# Nanobody design against a bacterial ferritin-like domain-containing protein

Target, a bacterial ferritin-like domain-containing protein: MNNSSLSLQDLFLDGLADIYYAENQLVRALPKMAKAANNEDLKKGFQSHLKETEGHVKKVEKIFGIFGEKAKAKKCHAIVGLLAEADEMASENKGETTLDAALIAAAQKVEHYEIGTYGTLHEWAILLENESAADLLQTILDEERAANDALTDLAKSGCNAAATEWAEDDHSDRLRSNKSNRGRCVRMST

Starting nanobody, numbered sequentially along the chain: QVQLVESGGGLVQSGDSLRLSCTASGRILIYLSVGWYRQAPGKRRELVADISISDSAKYADSVKGRFTISRDNTKDTVYLQMNSLKPEDTAVYYCNARMPILDDNYWGKGTQVTVSS

Backbone model:
Amino acid sequence: MNNSSLSLQDLFLDGLADIYYAENQLVRALPKMAKAANNEDLKKGFQSHLKETEGHVKKVEKIFGIFGEKAKAKKCHAIVGLLAEADEMASENKGETTLDAALIAAAQKVEHYEIGTYGTLHEWAILLENESAADLLQTILDEERAANDALTDLAKSGCNAAATEWAEDDHSDRLRSNKSNRGRCVRMST
Amino acid sequence: QVQLVESGGGLVQSGDSLRLSCTASGRILIYLSVGWYRQAPGKRRELVADISISDSAKYADSVKGRFTISRDNTKDTVYLQMNSLKPEDTAVYYCNARMPILDDNYWGKGTQVTVSS
Repeated sequence: MNNSSLSLQDLFLDGLADIYYAENQLVRALPKMAKAANNEDLKKGFQSHLKETEGHVKKVEKIFGIFGEKAKAKKCHAIVGLLAEADEMASENKGETTLDAALIAAAQKVEHYEIGTYGTLHEWAILLENESAADLLQTILDEERAANDALTDLAKSGCNAAATEWAEDDHSDRLRSNKSNRGRCVRMST
Repeated sequence: QVQLVESGGGLVQSGDSLRLSCTASGRILIYLSVGWYRQAPGKRRELVADISISDSAKYADSVKGRFTISRDNTKDTVYLQMNSLKPEDTAVYYCNARMPILDDNYWGKGTQVTVSS
């Protein structure tokens, strides 16, 4: 029959097992990241993304079912390394004005890993002519892109600037002069 | 399941050296902070040394300059080199590995170190 030792479907299912592991690790990590964050909008972002990530676990399980397979996890060394770095950054910045900036940086590394992975799986599902799997993967990919965009917005709206520890301009309320509905990270005094 | 196995304990004389090993199954210690703890009879368990995933080491005051913690990720092993041992170092030594962001926390069963005067 097919004398290839690996098919595109084998590669797809292997990648699906890898990201399945990764999503399950993120379900465990996101509550801790939310608890650690100081900025309220960042906390809410992590809490909202936890719900999305729980949905991703279910969608990945459904994709396995579409291919007639039991869902299985394959240890994802990439996510474990990214989360180990996130854990170290959070620990080192605990109690510092830099904490939220560090959490955003760690979270965006994770989001870019997921965007790359789901983008690849989506293209392979299209090549495998599986529209049901491709539609589920597109939904997940869109959610990961939106989560990353929200993190960029939080960083630019002031979470990174708060890490600079400028103390002396206390009569100018920059937060009030910005009328956007987006919350701002507040600069911390020394 | 992560299993930690300590080894290298034993009976030695005051002034001697020992090297303890903590080995994990599954190539996991590269991602974990690892600490050595000890418990003497009738005392609370106390931290002796800790090594981060980035190899930053911390030591209890009582062992600074005598003990060195190190990591060999190719063997999935963390070492405690114990030099200039004293009778006060007599204890069961435990390995602890953890990643708090995932609620991972693992303990070994311990290895006995006995230092006679």

All structures and binding changes described here were predicted by computation, not measured.

1. The first candidate combined G26Y in CDR1 with I53R in CDR2. G26 had grazed target K75, and I53 had rested against target A84 and E88. Predicted binding showed a loss relative to the starting design, which remained the running best. The binder could not be placed reliably, so no contacts explained the result.

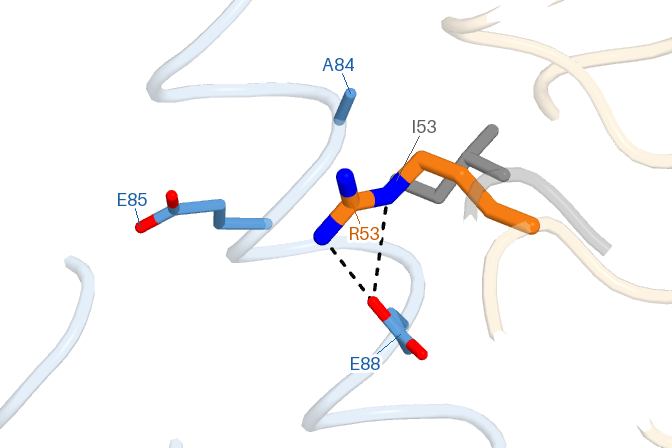
Binder change I53R near target A84, E85 and E88, with the old side chain gray, the new one orange and target residues blue. The close-ups each come from a single predicted structure, whose polar contacts are dashed; the description keeps to bonds found in a majority of the models.

2. Y31G in CDR1 was paired with S54A in CDR2. Y31 had hydrogen-bonded to target H77 and covered V80 and G81, while S54 had bonded to target E88 through backbone and side chain. The changes severely compromised predicted affinity. No dependable pose emerged, perhaps because removing a ring and a hydroxyl loosened both loops' hold.

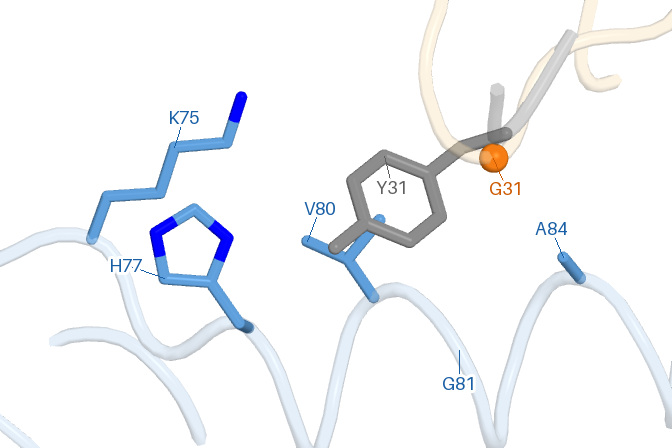
Y31G near target H77, V80 and G81.

3. Next came I28A in CDR1 and D104E in CDR3. Binder I28 had brushed target K75, and D104 had formed a salt bridge with target R28. Predicted affinity was higher, and this candidate became the running best. A28 made no stable contact, while the longer E104 kept the bridge. Binder R27 approached the like-charged target K75, and M99 lost contact with target D87. These contacts did not explain the gain.

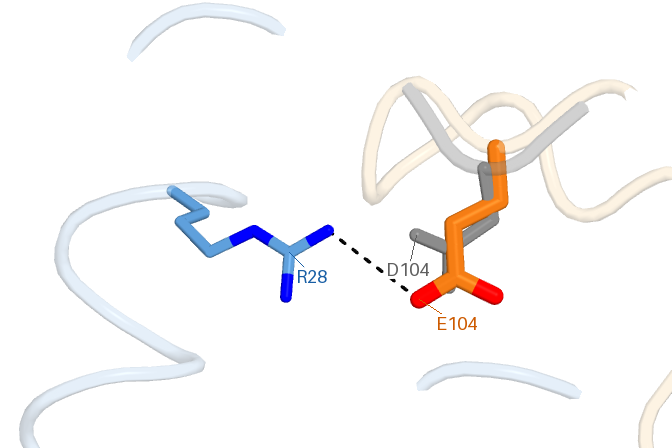
D104E beside target R28.

4. I53Q and S56K both altered CDR2, where I53 had leaned on target A84 and S56 had lacked a steady partner. Modelled binding showed a gain, and both changes were carried forward. Q53 hydrogen-bonded to target D87 and lay against E88, while K56 formed a salt bridge with target E92. A donor and a positive charge plausibly suited this acidic helix, though their contributions were not separated.

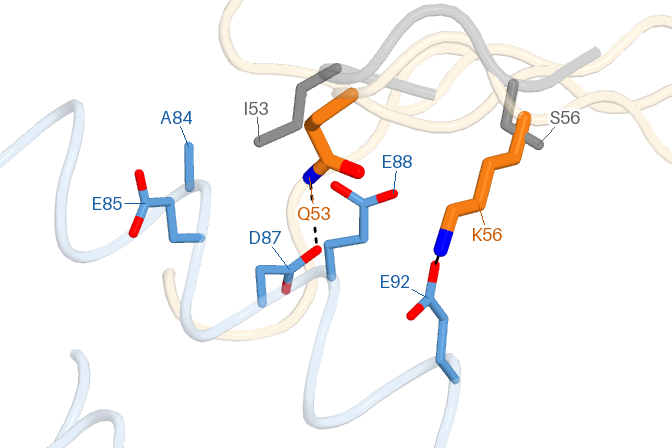
I53Q and S56K near target D87, E88 and E92.

5. Q53S was combined with L102Y in CDR3. Q53 had bonded to target D87, and L102 had nestled against target R28, A29 and L83, its backbone bonding to R28. The pair sharply reduced expected affinity. The pose was uncertain, but tyrosine may have been too bulky for leucine's site, or serine too short to reach D87.

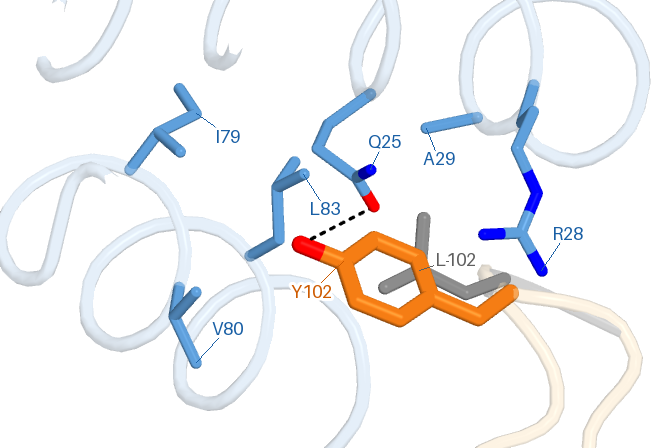
L102Y near target R28, A29 and L83.

6. I101L and D103L both fell in CDR3. I101 had contacted target M33, A86 and D87, and D103 had formed a salt bridge with target K32. Predicted affinity was far lower than for the running best. L101 kept a backbone bond to D87 but lost M33, and L103 touched K32 without pairing with its charge. Binder E104 also lost its bridge. Altered branching and a missing charge may together have unsettled the loop.

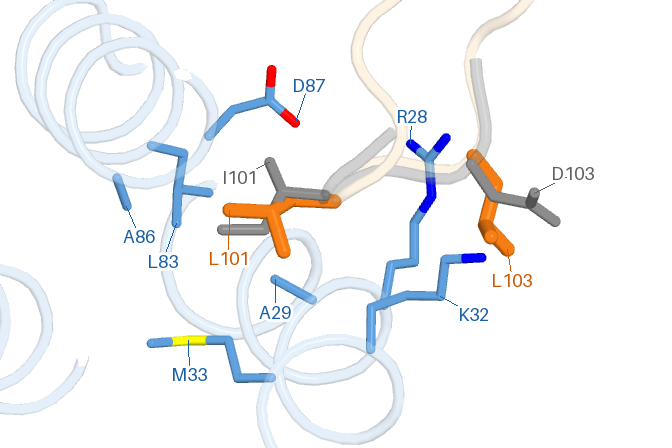
I101L and D103L near target K32, M33, A86 and D87.

7. This candidate carried Q53I and, in CDR3, P100S. Q53 had engaged target D87 and E88, whereas P100 had only skimmed target K32 and D87. Computed binding was at parity with the running best, which was retained. I53 settled against target A84 and E88, and the S100 backbone bonded to D87. Unlike proline, serine has a backbone NH, so one hydrogen bond may have compensated for another.

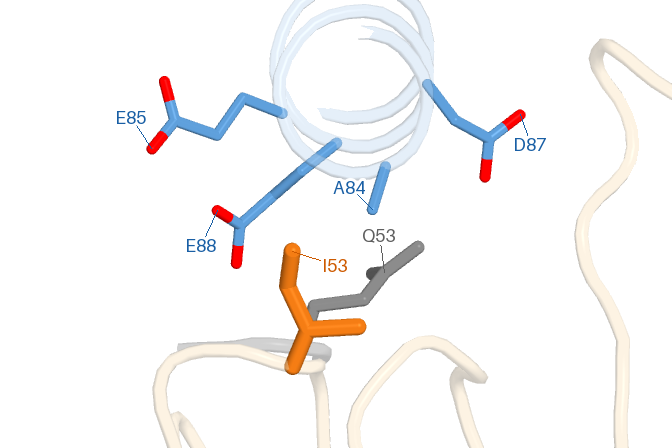
Q53I near target A84, D87 and E88.

8. Y31R and S52R placed arginines in CDR1 and CDR2. Y31 had covered target V80, G81 and A84, and S52 had hydrogen-bonded to target E88. The changes badly compromised predicted affinity. The binder shifted, with R31 bridging to E88 and R52 bonding to the backbone of target S91, E92 and K94. Binder Q53 and S54 traded their bonds to D87 and E88 for bonds to E92. Charge complementarity apparently could not replace the original fit.

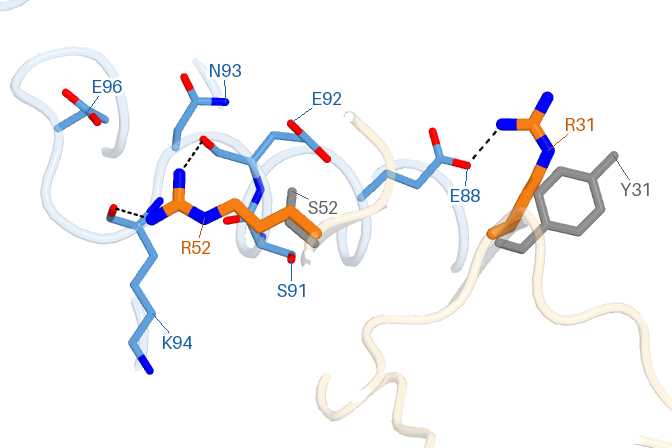
S52R and Y31R near target E88, S91, E92 and K94, with the old binder laid onto the new pose.

9. S52V and S54D replaced the CDR2 serines that had both bonded to target E88. Expected affinity was much lower. The binder moved, leaving V52 without a steady partner and D54 bridging to target K94, while binder Y31 left target V80, G81 and A84. Valine lacks a hydroxyl and aspartate would repel E88, which probably undid the anchor.

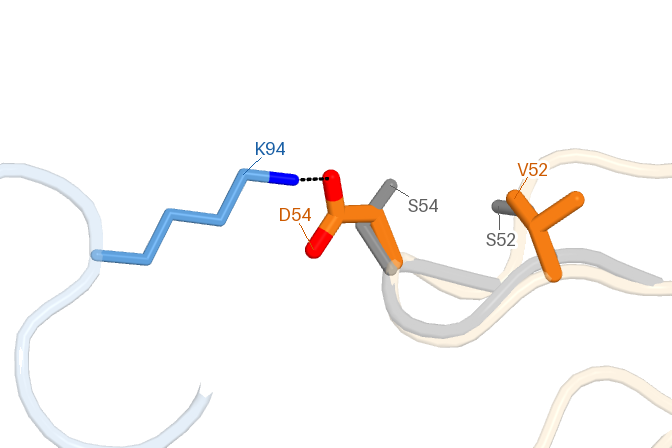
S54D and S52V near target K94, with the old binder laid onto the new pose.

10. R98T and P100K altered CDR3, where R98 had made no lasting target contact and P100 had grazed target K32 and D87. Predicted binding showed a gain, making this the running best. T98 lightly touched D87, and the K100 backbone hydrogen-bonded to it. Freeing a backbone NH may have helped, but S100 had made such a bond in candidate 7 without a net gain, so the credit remained uncertain.

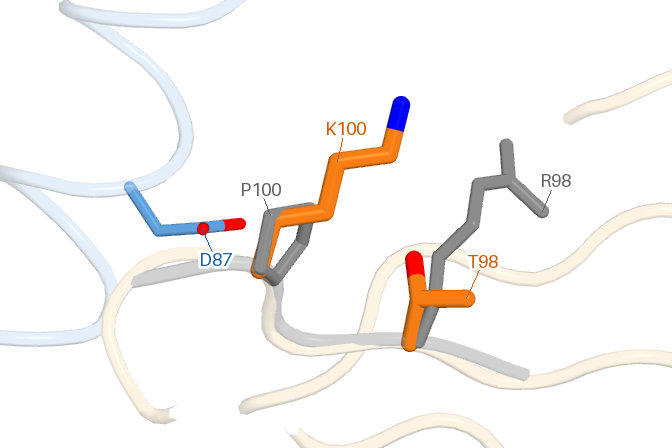
P100K and R98T beside target D87.

11. A28I was tested with L102I. Binder A28 had lacked a stable contact, while L102 had lain against target R28, A29 and L83. The changes spared predicted affinity, and neither was kept. Binder I28 brushed target K75, and I102 lost L83 but held A29 and the backbone bond to R28. A similarly sized aliphatic residue seemed sufficient there.

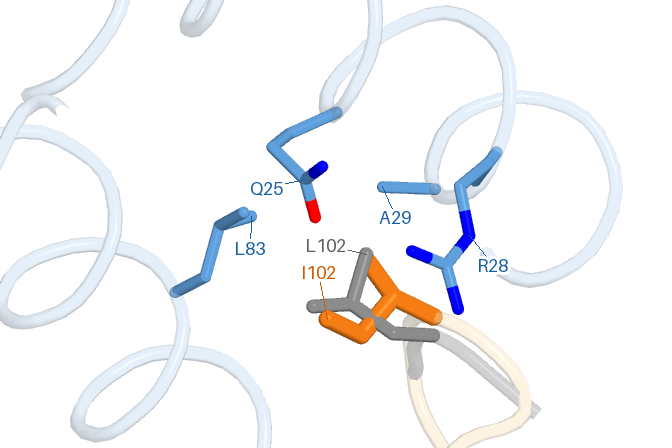
L102I near target Q25, R28, A29 and L83.

12. L102I returned with S33A in CDR1. Binder S33 had no regular target partner, and L102 had again contacted target R28, A29 and L83. Modelled affinity was similar, so the running best stood. A33 stayed unengaged and I102 again gave up only L83, suggesting that this particular contact was dispensable.

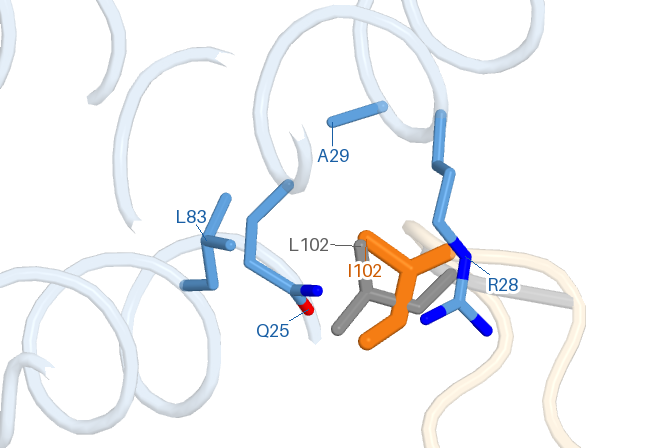
L102I beside target R28, A29 and L83.

13. D55G in CDR2 accompanied E104L. D55 had made no consistent contact, whereas E104 had bridged to target R28. Predicted binding was level with the running best, and the changes were dropped. Neither new residue engaged the target steadily. The bridge therefore seemed to contribute little, unless removing D55's charge offset its loss.

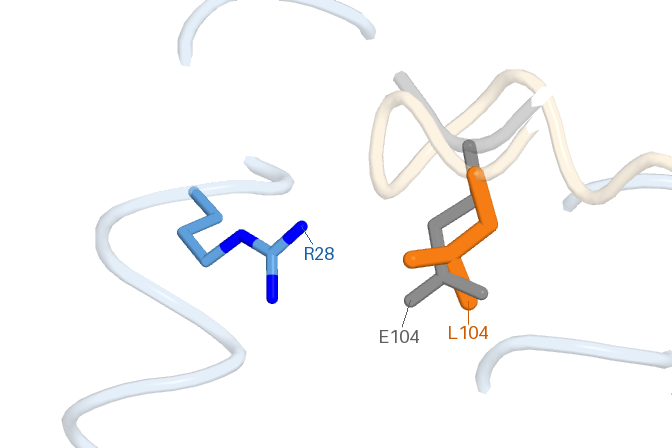
E104L beside target R28.

14. L102R and E104S changed two residues that had contacted target R28, with L102 also touching A29 and L83. The pair greatly weakened predicted affinity. No trustworthy pose was obtained. Since position 104 had tolerated losing its charge, the likelier cause was R102, a long cation in a partly nonpolar site beside target R28.

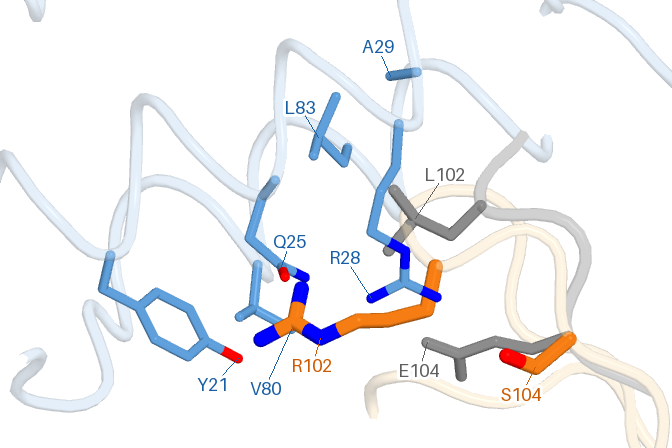
L102R and E104S near target R28, A29 and L83, with the variant laid onto the earlier design's pose.

15. Q53V was paired with M99L in CDR3. Q53 had bonded to target D87, and M99 had spanned target L83, A84 and D87. Computed affinity was lower. V53 rested against A84 and E88 without hydrogen bonding, L99 no longer reached L83, and binder S54 lost its backbone bond to E88. Because isoleucine had been tolerated at 53, the loss of methionine's flexible reach was a plausible contributor.

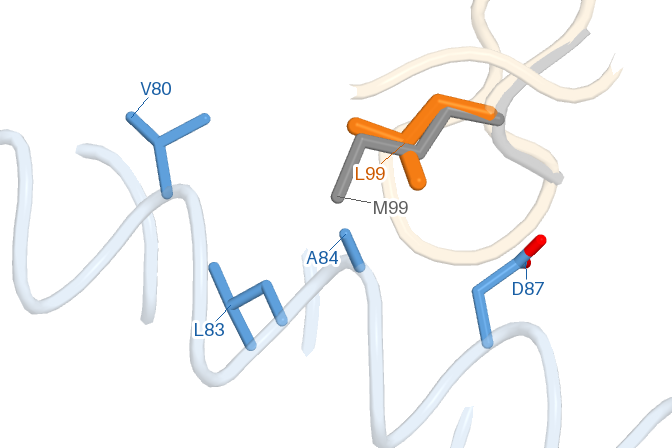
M99L near target L83, A84 and D87.

16. Q53T and K56Y replaced the CDR2 residues that had bonded to target D87 and bridged to target E92, respectively. Expected binding showed a large loss. T53 hydrogen-bonded to target E88 instead, and Y56 found no steady partner. Losing the charge pair probably mattered, although the shorter residue at 53 may have shared responsibility.

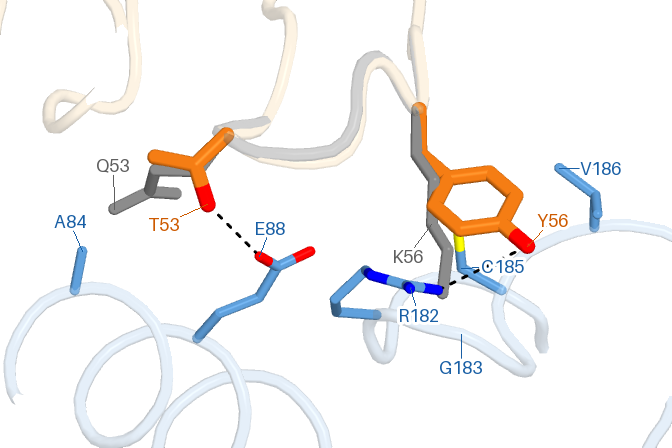
Q53T and K56Y with target A84, E88, R182 and V186, the old binder laid onto the new pose.

17. L102I was combined with E104L. L102 had contacted target R28, A29 and L83, and E104 had bridged to R28. The changes left predicted affinity about the same and were not adopted. I102 kept its backbone bond, while L104 merely grazed R28, again suggesting that the bridge was optional.

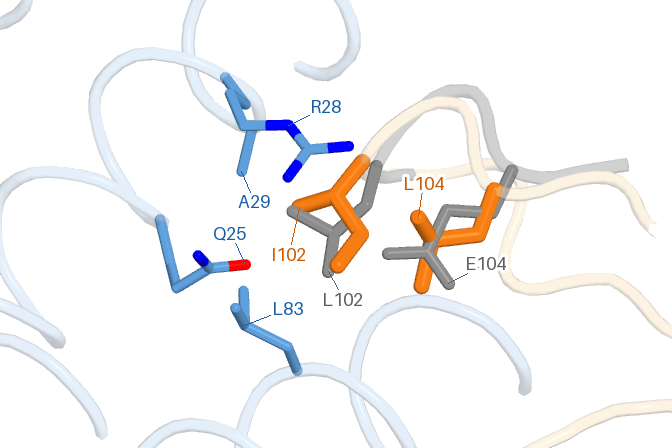
L102I and E104L near target R28, A29 and L83.

The best design overall was candidate 10, carrying I28A, I53Q, S56K, R98T, P100K and D104E. Its predicted binding was far better than that of the starting design, and its interface was modelled with moderate confidence.

Final nanobody: QVQLVESGGGLVQSGDSLRLSCTASGRALIYLSVGWYRQAPGKRRELVADISQSDKAKYADSVKGRFTISRDNTKDTVYLQMNSLKPEDTAVYYCNATMKILDENYWGKGTQVTVSS

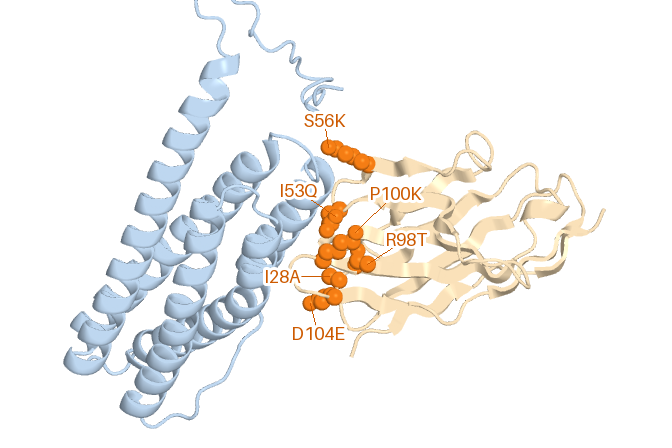
The whole final complex, with the target pale blue, the binder pale orange and side chains that differ from the start as orange spheres.

Because changes came in pairs, preferences at single positions remained inferences. Along the target's acidic helix, the predictions favored small hydroxyl residues at binder 52 and 54 for E88, lysine at 56 for E92, and glutamine, or possibly isoleucine, at 53. Target D87 was served by backbone bonds from binder 100 and 101.

On the neighboring surface, they favored binder Y31 over target V80, G81 and A84, M99 against L83 and A84, and I101 reaching M33 and A86. Leucine or isoleucine suited binder 102 beside target R28 and A29, and aspartate at 103 complemented target K32, while 104 was more permissive. The predictions argued against glycine or arginine at binder 31, replacing the serines at 52 and 54, tyrosine or arginine at 102, and removing the charges at 56 and 103.